# Designing a nanobody against a flavin reductase family protein

The target is a flavin reductase family protein from Komagataeibacter rhaeticus.

Target sequence: MDKSFREAMSRLASGVCIVATDGVAGRAGATLTSVTSVTDSPGTVLLCLNRNSMSLPAILGNGVLSINILAQTHRPISDCFASPIRHEEKFRNGIWTFSTGRCPALEGSLATLQCSIASSVESGSHTVMFCTVNEIDLHDAPAQPLIYFSRGYVNNQPQT

Starting nanobody, numbered sequentially along the chain: QVQLVESGGGLVQAGGSLRLSCAASGYIDDDSYMGWFRQAPGKEREGVAAMFLSDGYKLYADSVKGRFTISRDKGKNTVYLQMDSLKPEDTATYYCAAIDAFPSSGGDEHWGQGTQVTVSS

Folding the sequences together gives this model.
């Protein structure tokens, strides 16, 4: 079951995001693909993180997060935030804006959502968080999103 | 069950070299990172180097770039850390880790027991 389930999920092409938080519980961030829109009335998304994620205590403790929708050129930063490197060092990768009252925002993201956690539910190995979207920054986007498919990153358009 | 076993630590003089090995028993998915952390007494654990197994993409901490090299032997399910130009501040217990990168893997972490590296001046 585990192997078949993982294979099936690997065939669902997904946009790659970095979730980030900052506040009294510290600064943290993680790469994930489990972001889904729920409703636009009011703007609500959900996301899932492994209960053992090093970022989860800070995210839950701060009660706020940003969702940074990645461009193709963010691949190195995505690798960094998905790896075991410490949170302090992670934020030295990429150009991040740290503003009072906002969670860290990654420059060049297709969009950045500033969110509050409305509720959370544990489901097996993961925590599912429902997040109210409070602010949206839409950037002049590169043409290409960062995509995860078939257990790897997709090289989806010409690099010149 | 995945078990990680480190080897290759020891005592070395500044400027010297060591090569750490991490042998994995059991299955590790290609959409995982394998890498190395270190922790000195009284300090927080820090990441040193990591590799994404799917395509071999490598990450290094700034403090070790140009001196340390991570590599893999897929046939032996083993990851290596070549440590050159060692400095006393590299003294630490070095841990191997395997971390699932994305939700399809459940996000499980696996850690080795650690191997001591001591660099004398």
């Amino acid at each position: 079951m585990d192997k078949s389930f993982r294979e099936a999920m690997s065939r669902l092409a997904s946009g790659v995001c970095i979730v980030a938080t900052d506040g009294v519980a510290g600064r943290a961030g993680a790469t994930l693909t489990s972001v889904t829109s729920v409703t636009d009335s009011p703007g609500t998304v959900l996301l899932c993180l492994n209960r053992n994620s090093m970022s989860l205590p800070a995210i839950l403790g701060n009660g706020v997060l940003s969702i940074n929708i990645l461009a193709q050129t963010h691949r190195p930063i995505s690798d960094c935030f998905a790896s075991p490197i410490r949170h302090e060092e992670k934020f030295r990768n990429g150009i991040w804006t740290f503003s009072t009252g906002r969670c860290p925002a990654l420059e060049g993201s297709l969009a950045t959502l500033q969110c509050s956690i409305a509720s959370s539910v544990e489901s097996g190995s993961h925590t599912v968080m429902f997040c109210t979207v409070n602010e949206i920054d839409l950037h002049d986007a590169p043409a290409q999103p960062l995509i995860y498919f078939s257990r790897g990153y997709v090289n989806n358009q010409p690099q010149t | 069950q995945v078990q990680l076993v480190e080897s290759g630590g020891g005592l070395v003089q500044a400027g010297g070299s060591l090569r750490l090995s991490c042998a994995a028993s059991g299955y590790i998915d290609d959409d995982s990172y394998m890498g190395w952390f270190r922790q000195a007494p009284g300090k927080e654990r820090e990441g040193v180097a990591a590799m994404f197994l799917s395509d071999g993409y490598k990450l290094y901490a700034d403090s070790v770039k140009g001196r340390f090299t991570i590599s893999r032997d897929k046939g032996k399910n083993t990851v290596y850390l070549q440590m050159d130009s060692l400095k006393p501040e590299d003294t630490a217990t070095y841990y191997c880790a395997a971390i699932d990168a994305f939700p399809s893997s459940g996000g499980d972490e696996h850690w080795g027991q650690g191997t001591q590296v001591t660099v004398s001046s």

Every structure and binding effect described here is predicted by computation, not measured in a laboratory.

## CDR3 and CDR2 around target Tyr148

Binder Ser104, in CDR3, has no stable contact with the target. If you tried Ser104Arg, what would you anticipate?

Predicted binding improves, and the edit is carried forward. The arginine lies against target Thr33 and Tyr148, hydrogen-bonding to Tyr148 and pairing backbones with Thr33. Its length probably lets it reach surface that serine cannot.

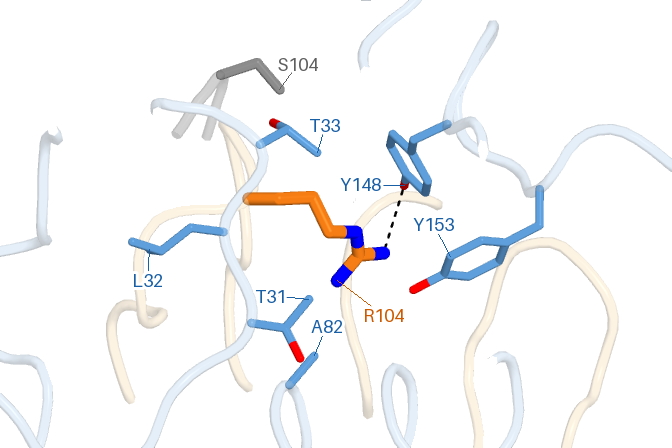
Ser104Arg near target Thr33 and Tyr148, with the old side chain gray, the new one orange and target residues blue. These views use one predicted model apiece and draw its polar contacts as dashes; the text follows the consensus of the predictions, so the two can differ.

In CDR2, Phe52 rests on target Tyr148, while Gly107 in CDR3 grazes target Asn50, Asn52 and Ser53. What happens to affinity with Phe52Ile and Gly107Glu?

Predicted affinity falls sharply, and both edits are dropped. No reliable bound structure emerges, so contacts cannot show which edit is responsible.

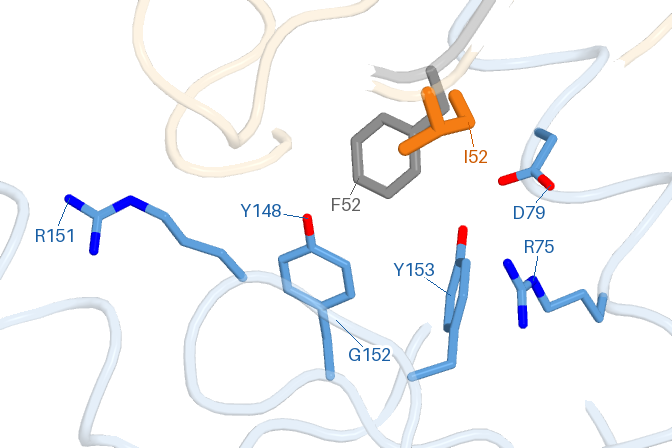
Phe52Ile near target Asp79, Tyr148 and Tyr153.

In your view, does Phe52Ile alone, replacing the ring beside target Tyr148, make the binder stick better?

No, modelled binding is far worse, again without a dependable pose. This edit is enough to do the damage, which suggests that a branched hydrophobic side chain cannot stand in for the flat ring.

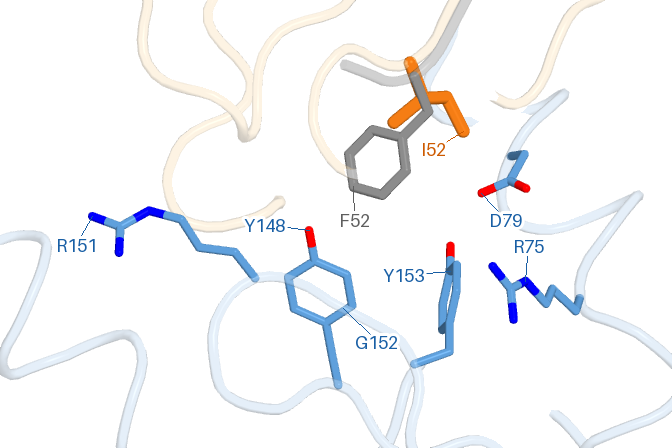
Phe52Ile alone, with target Tyr148, Arg151 and Tyr153.

Do Phe52Glu and Gly107Ser, at the same positions beside target Tyr148 and Asn50, strengthen the binder's hold?

No, it is predicted to be much weaker. Binder Ser107 keeps glycine's faint contacts, but Glu52 sits near target Asp79, and binder Tyr33 stops packing against that aspartate. Charge repulsion probably compounds the loss of the ring.

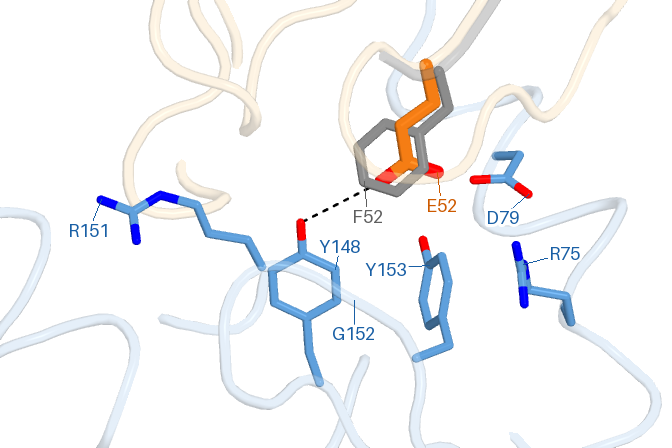
Phe52Glu near target Arg75, Asp79 and Tyr148.

## Loops facing target Asn50 and Arg151

Ala50 in CDR2 touches target Pro84. In CDR3, Pro103 brushes target His126, Ser105 hydrogen-bonds to target Asn50 and His126, and Gly106 skims the surface around target Thr31 and Asn50. What would you expect from Ala50Val, Pro103Val, Ser105Asp and Gly106Arg?

Computed binding declines. Binder Val50 still meets target Pro84, and the backbones of Val103 and Arg106 bond to target Thr33 and Asn50, respectively. However, binder Asp105 loses serine's hydrogen bonds, the pose moves, and binder Tyr33 lets go of target Asp79 and Ala82. These losses may outweigh the gains.

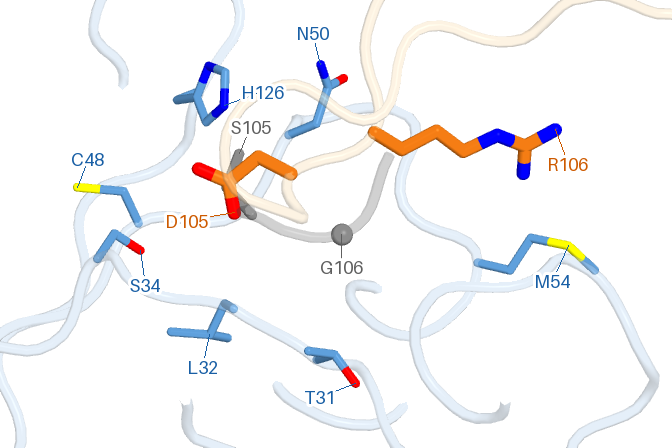
Ser105Asp and Gly106Arg near target Ser34, Asn50 and His126.

Ser54 in CDR2 hydrogen-bonds to the backbone of target Arg151. How does affinity respond to Ser54His?

It falls in the prediction. Histidine leans on Arg151 without that bond, and binder Phe52 loses contact with target Tyr148. A small hydroxyl seems to fit here better than a ring.

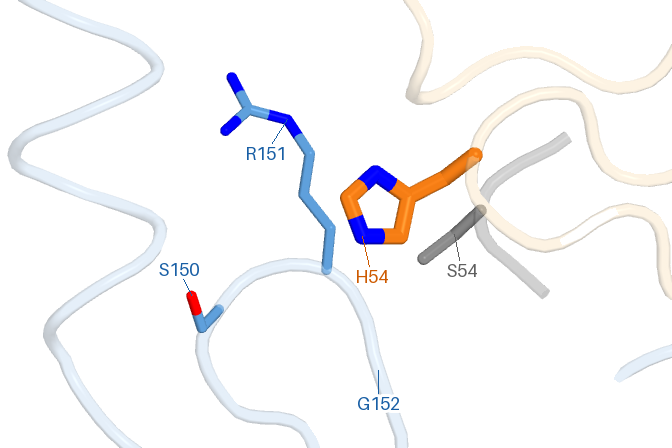
Ser54His beside target Ser150, Arg151 and Gly152.

Within CDR3, Asp100 forms a salt bridge with target Arg6, Arg104 holds target Thr33 and Tyr148, Gly107 lies near target Asn50, and Glu109 touches target Met54. Would you say Asp100Trp, Arg104Gln, Gly107Tyr and Glu109Tyr make the binder stick better?

No, predicted binding is far worse. In a shifted pose, Trp100 meets target Arg6, Gln104 bonds to the backbones of target Thr33 and Ser34, and both tyrosines reach target Pro84. Losing the Asp100 salt bridge and the hydrogen bonds to target Tyr148 may matter, but this round isolates no edit.

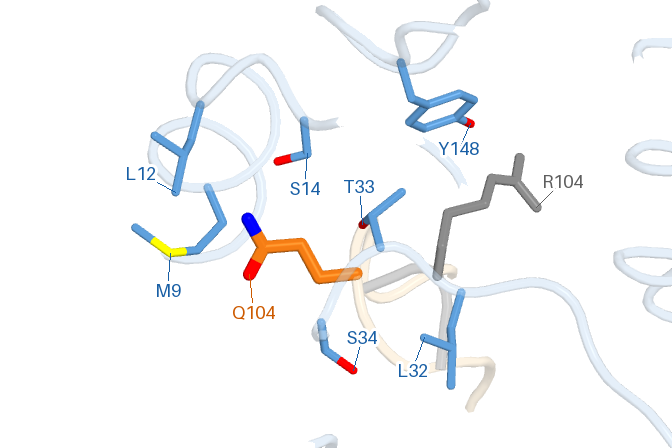
Arg104Gln near target Thr33, Ser34 and Tyr148.

## The surface around target Asp79

Leu59 in CDR2 sits against target Asp79 and Cys80, and Asp108 in CDR3 hydrogen-bonds to target Asn52. Do Leu59Tyr and Asp108Ser strengthen the hold?

No, modelled binding weakens. Tyr59 reaches target Ile85 and bonds to target Glu89, while Ser108 touches target Asn52 without a hydrogen bond. The cost may partly lie elsewhere: binder Ala50 leaves target Pro84, and binder Arg104 loses its bond to target Tyr148.

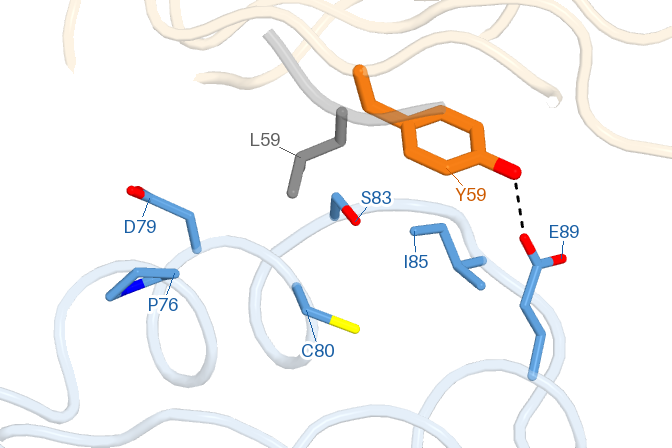
Leu59Tyr among target Asp79, Cys80, Ile85 and Glu89.

Tyr57 in CDR2 covers target Arg75, Pro76 and Asp79. If you tried Tyr57Arg, what would follow?

Predicted binding declines, despite a new salt bridge to target Asp79. Binder Asp55 loses its bridge to target Arg75, and binder Phe52 parts from target Tyr148. The new charge pair apparently does not repay the disturbance to its neighbours.

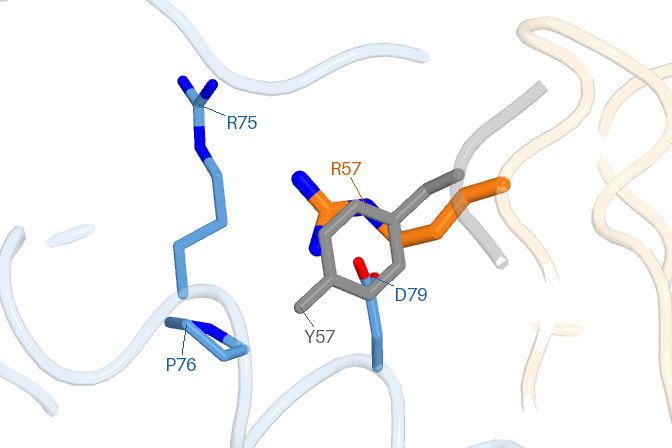
Tyr57Arg beside target Arg75, Pro76 and Asp79.

## Loops near target Arg6, Arg75 and Arg151

Asp30 in CDR1 grazes target Arg151, binder Asp100 pairs with target Arg6, and binder Gly107 skims target Asn50, Asn52 and Ser53. What happens to affinity with Asp30Ser, Asp100Asn and Gly107Asp?

Predicted affinity rises, and all three join Ser104Arg in the best design so far. Their own contacts do not explain this: Ser30 still only grazes target Arg151, and Asn100 and Asp107 have no lasting partners. The binder resettles, bringing its Phe102 against target Thr31 and Leu32, so the benefit may be indirect.

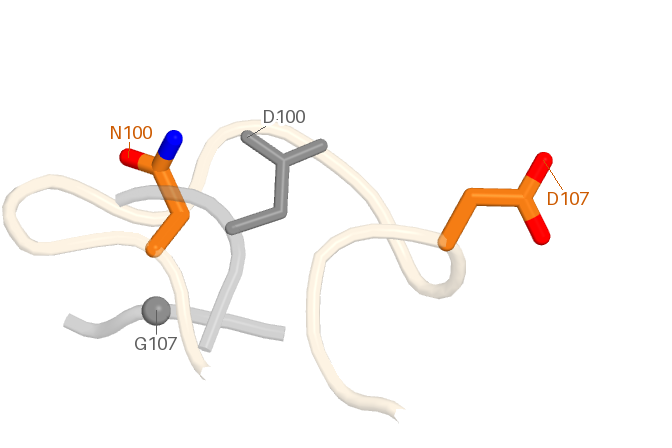
Gly107Asp and Asp100Asn, with no target residue close enough to draw.

Binder Ser30 lies near target Arg151, and binder Tyr57 still covers target Arg75, Pro76 and Asp79. Binder Arg104 now presses against the like-charged target Arg6, its backbone bonded to target Ser125. Do you think Ser30Gly, Tyr57Ser and Arg104Leu help the binder stick?

No, computed binding is far worse. Gly30 remains peripheral, and Leu104 keeps arginine's contacts without the repulsion. Ser57 bonds to target Arg75 but gives up tyrosine's packing, a possible cause that this round cannot isolate.

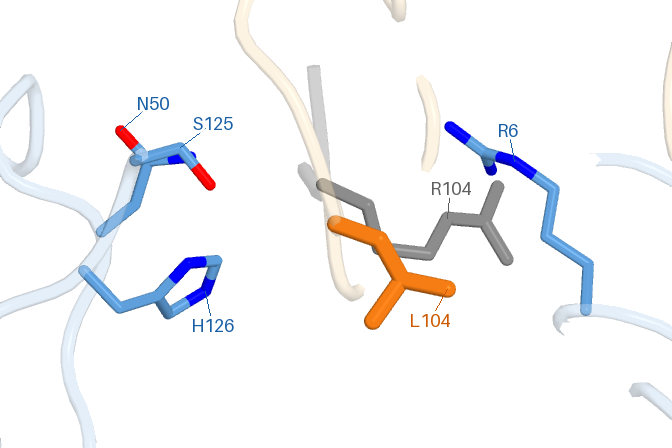
Arg104Leu near target Arg6, Ser125 and His126.

In CDR2, Asp55 forms a salt bridge with target Arg75, next to the patch that binder Tyr57 covers. Do Asp55Ser and Tyr57Thr tighten the hold?

Yes, predicted binding strengthens, and both edits are kept. Both new residues hydrogen-bond to target Asp79, and Thr57 also nestles against it. The pose adjusts, returning binder Ala50 to target Pro84, while binder Tyr33 loses a bond to Asp79. Neutral hydroxyls probably suit this acidic spot, and threonine retains packing that serine at position 57 lacks.

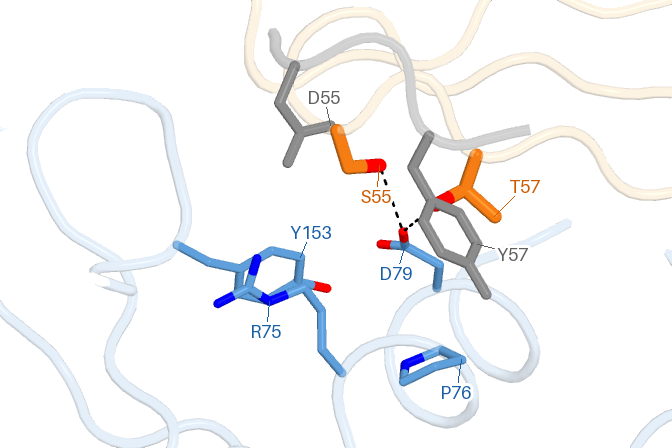
Tyr57Thr and Asp55Ser near target Arg75, Pro76 and Asp79.

## CDR3 around target Thr33 and His126

Phe102 in CDR3 nests among target Thr31, Thr33, Tyr148 and Tyr153. What would you anticipate from Phe102Gln?

Modelled binding declines. Glutamine bonds to target Asp79 but, of the ring's partners, keeps only Tyr148. This tyrosine-lined pocket appears to prefer a broad nonpolar side chain.

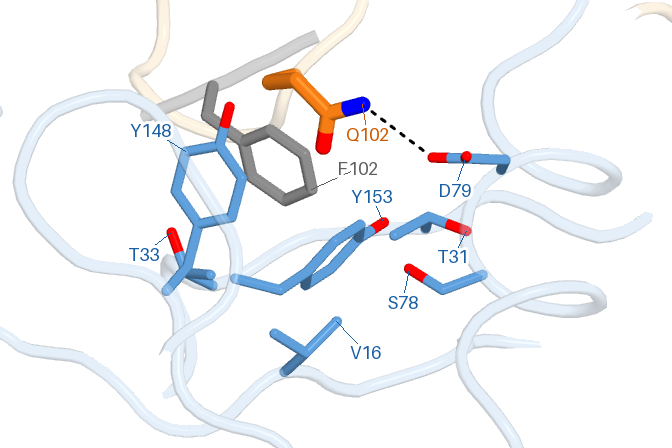
Phe102Gln among target Thr31, Thr33, Asp79, Tyr148 and Tyr153.

The backbone of binder Ser105 bonds to target Asn50, and binder Asp108 now forms a salt bridge with target Arg6. Where does affinity go with Ser105Thr and Asp108Trp?

It is predicted to fall steeply. Thr105 has no stable partner, Trp108 touches target Arg6 without pairing charges, and binder Asp29 loses its bridge to target Arg151. These lost polar links are a plausible cause.

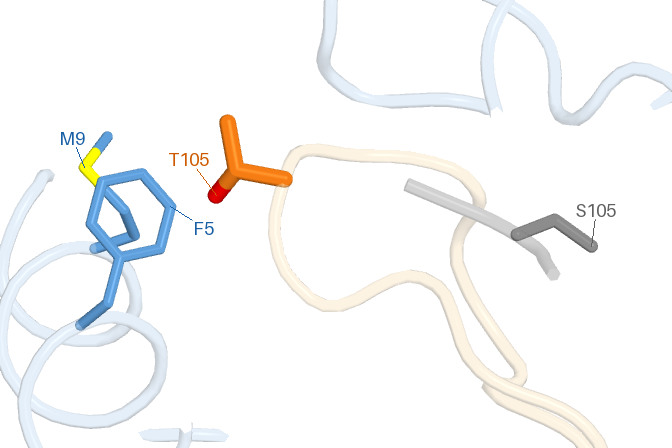
Ser105Thr with target Phe5 and Met9.

Met34 in CDR1 and Lys58 in CDR2 make no lasting target contact. Binder Pro103 touches target Met9 and bonds through its backbone to target Thr33, while binder Gly106 brushes target Asn50. Would Met34Tyr, Lys58Leu, Pro103Ser and Gly106Asp make the binder stick better?

Yes, predicted binding improves, and all four are carried forward. Tyr34 and Leu58 stay out of steady contact, and Ser103 only skims target Arg6 and His126. Asp106 hydrogen-bonds to the backbone and side chain of target Ser125, and binder Ala101 and Phe102 gain target Ala82. A better-seated CDR3 is a likely reason, though no single edit can take the credit.

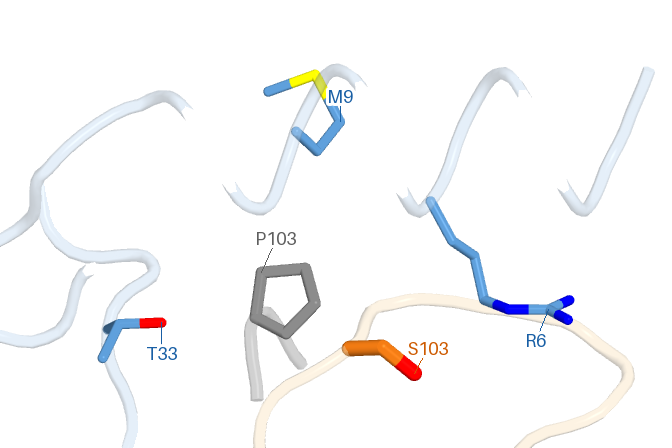
Pro103Ser near target Arg6, Met9 and Thr33.

## Contacts across all three binder loops

Tyr27 in CDR1 touches target Lys3, and binder Phe52 now lies on target Asp79, Ala82 and Ser83. Binder Phe102 meets target Thr31, Thr33, Ala82 and Tyr148, while binder Glu109 grazes target Asn52. Do Tyr27Trp, Phe52Val, Phe102Met and Glu109His strengthen the hold?

No, computed binding is much weaker. Trp27 keeps target Lys3, Met102 fills its pocket broadly, and His109 meets target Asn50 and Asn52. Val52, however, scarcely reaches target Asp79. Given the Phe52Ile result, that missing ring is the leading suspect.

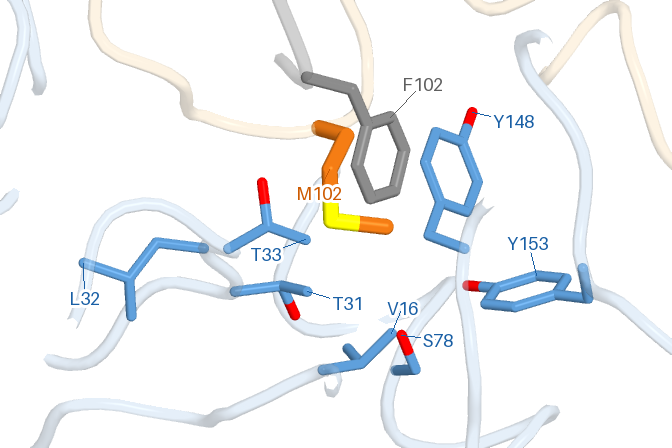
Phe102Met among target Val16, Thr31, Thr33, Tyr148 and Tyr153.

Asp31 in CDR1 bonds to target Tyr148 and touches target Arg151. Binder Arg104 lies along target Ser34, Cys48 and His126, and binder Asp108 skims target Asn50 and His126. What would you expect from Asp31Leu, Arg104Lys and Asp108Gln?

Predicted binding declines. Lys104 bonds instead to target Ser14 and the backbones of target Met9 and Leu12, and Gln108 bonds to target Arg6. These gains seem insufficient: Leu31 disengages, and binder Ser54 and Asp106 lose their bonds to the target's backbone.

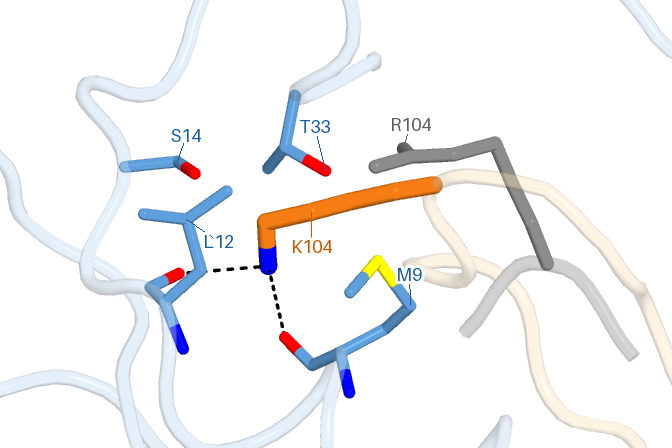
Arg104Lys near target Met9, Leu12 and Ser14.

Binder Phe52 spans target Asp79, Ala82 and Ser83. What happens to affinity with Phe52Ser?

Modelled affinity drops sharply. Serine finds no steady partner, and although binder Tyr33 picks up target Asp79, binder Ser54 and Asp106 again lose their bonds to the target's backbone. The ring probably helps position the surrounding loops.

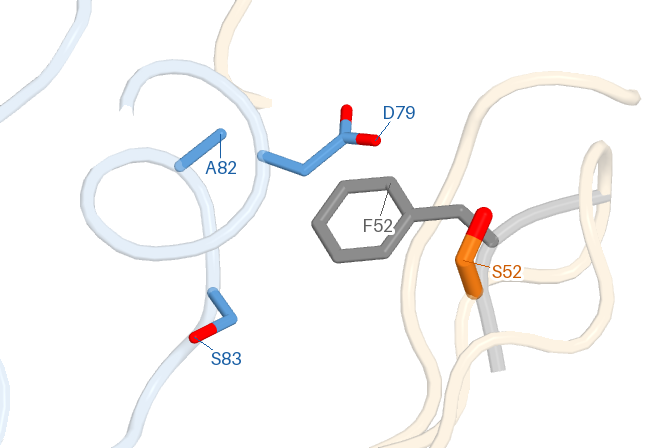
Phe52Ser beside target Asp79, Ala82 and Ser83.

## The whole interface

The best design overall carries Asp30Ser, Met34Tyr, Asp55Ser, Tyr57Thr, Lys58Leu, Asp100Asn, Pro103Ser, Ser104Arg, Gly106Asp and Gly107Asp. It is predicted to bind far better than the starting nanobody, with a confidently modelled interface.

Final sequence: QVQLVESGGGLVQAGGSLRLSCAASGYIDSDSYYGWFRQAPGKEREGVAAMFLSSGTLLYADSVKGRFTISRDKGKNTVYLQMDSLKPEDTATYYCAAINAFSRSDDDEHWGQGTQVTVSS

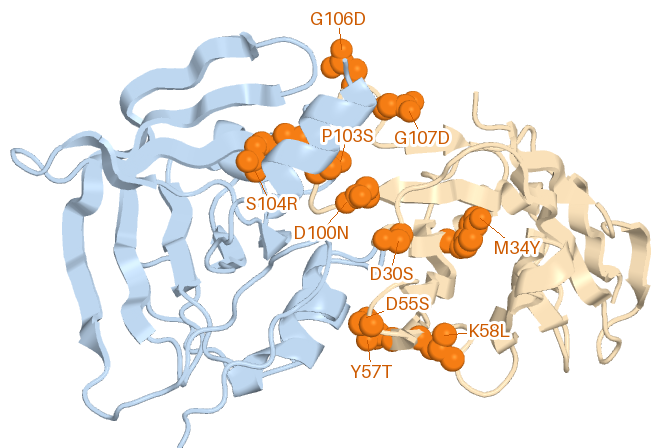
The final complex, with the target pale blue, the binder pale orange and side chains that differ from the start as orange spheres.

The predictions favor phenylalanine at binder position 52, over target Asp79, Ala82 and Ser83, and at 102, against target Thr31, Thr33 and Tyr148. They also favor a long arginine at 104, the only improvement traced to a single edit. Binder Tyr33, Phe37 and Ala50 surround target Pro84, with binder Leu59 against target Cys80 and Ile85.

Around this packing, the favored side chains are short and polar: Ser54 for the backbone of target Arg151, Ser55 and Thr57 for target Asp79, and aspartates at 29, 31 and 106 for target Arg6, Tyr148 and Ser125, respectively.

The predictions argue against removing the ring at binder position 52, or placing histidine at 54, arginine at 57 or glutamine at 102. On this target, a new hydrogen bond or salt bridge often fails to make up for the contacts it displaces.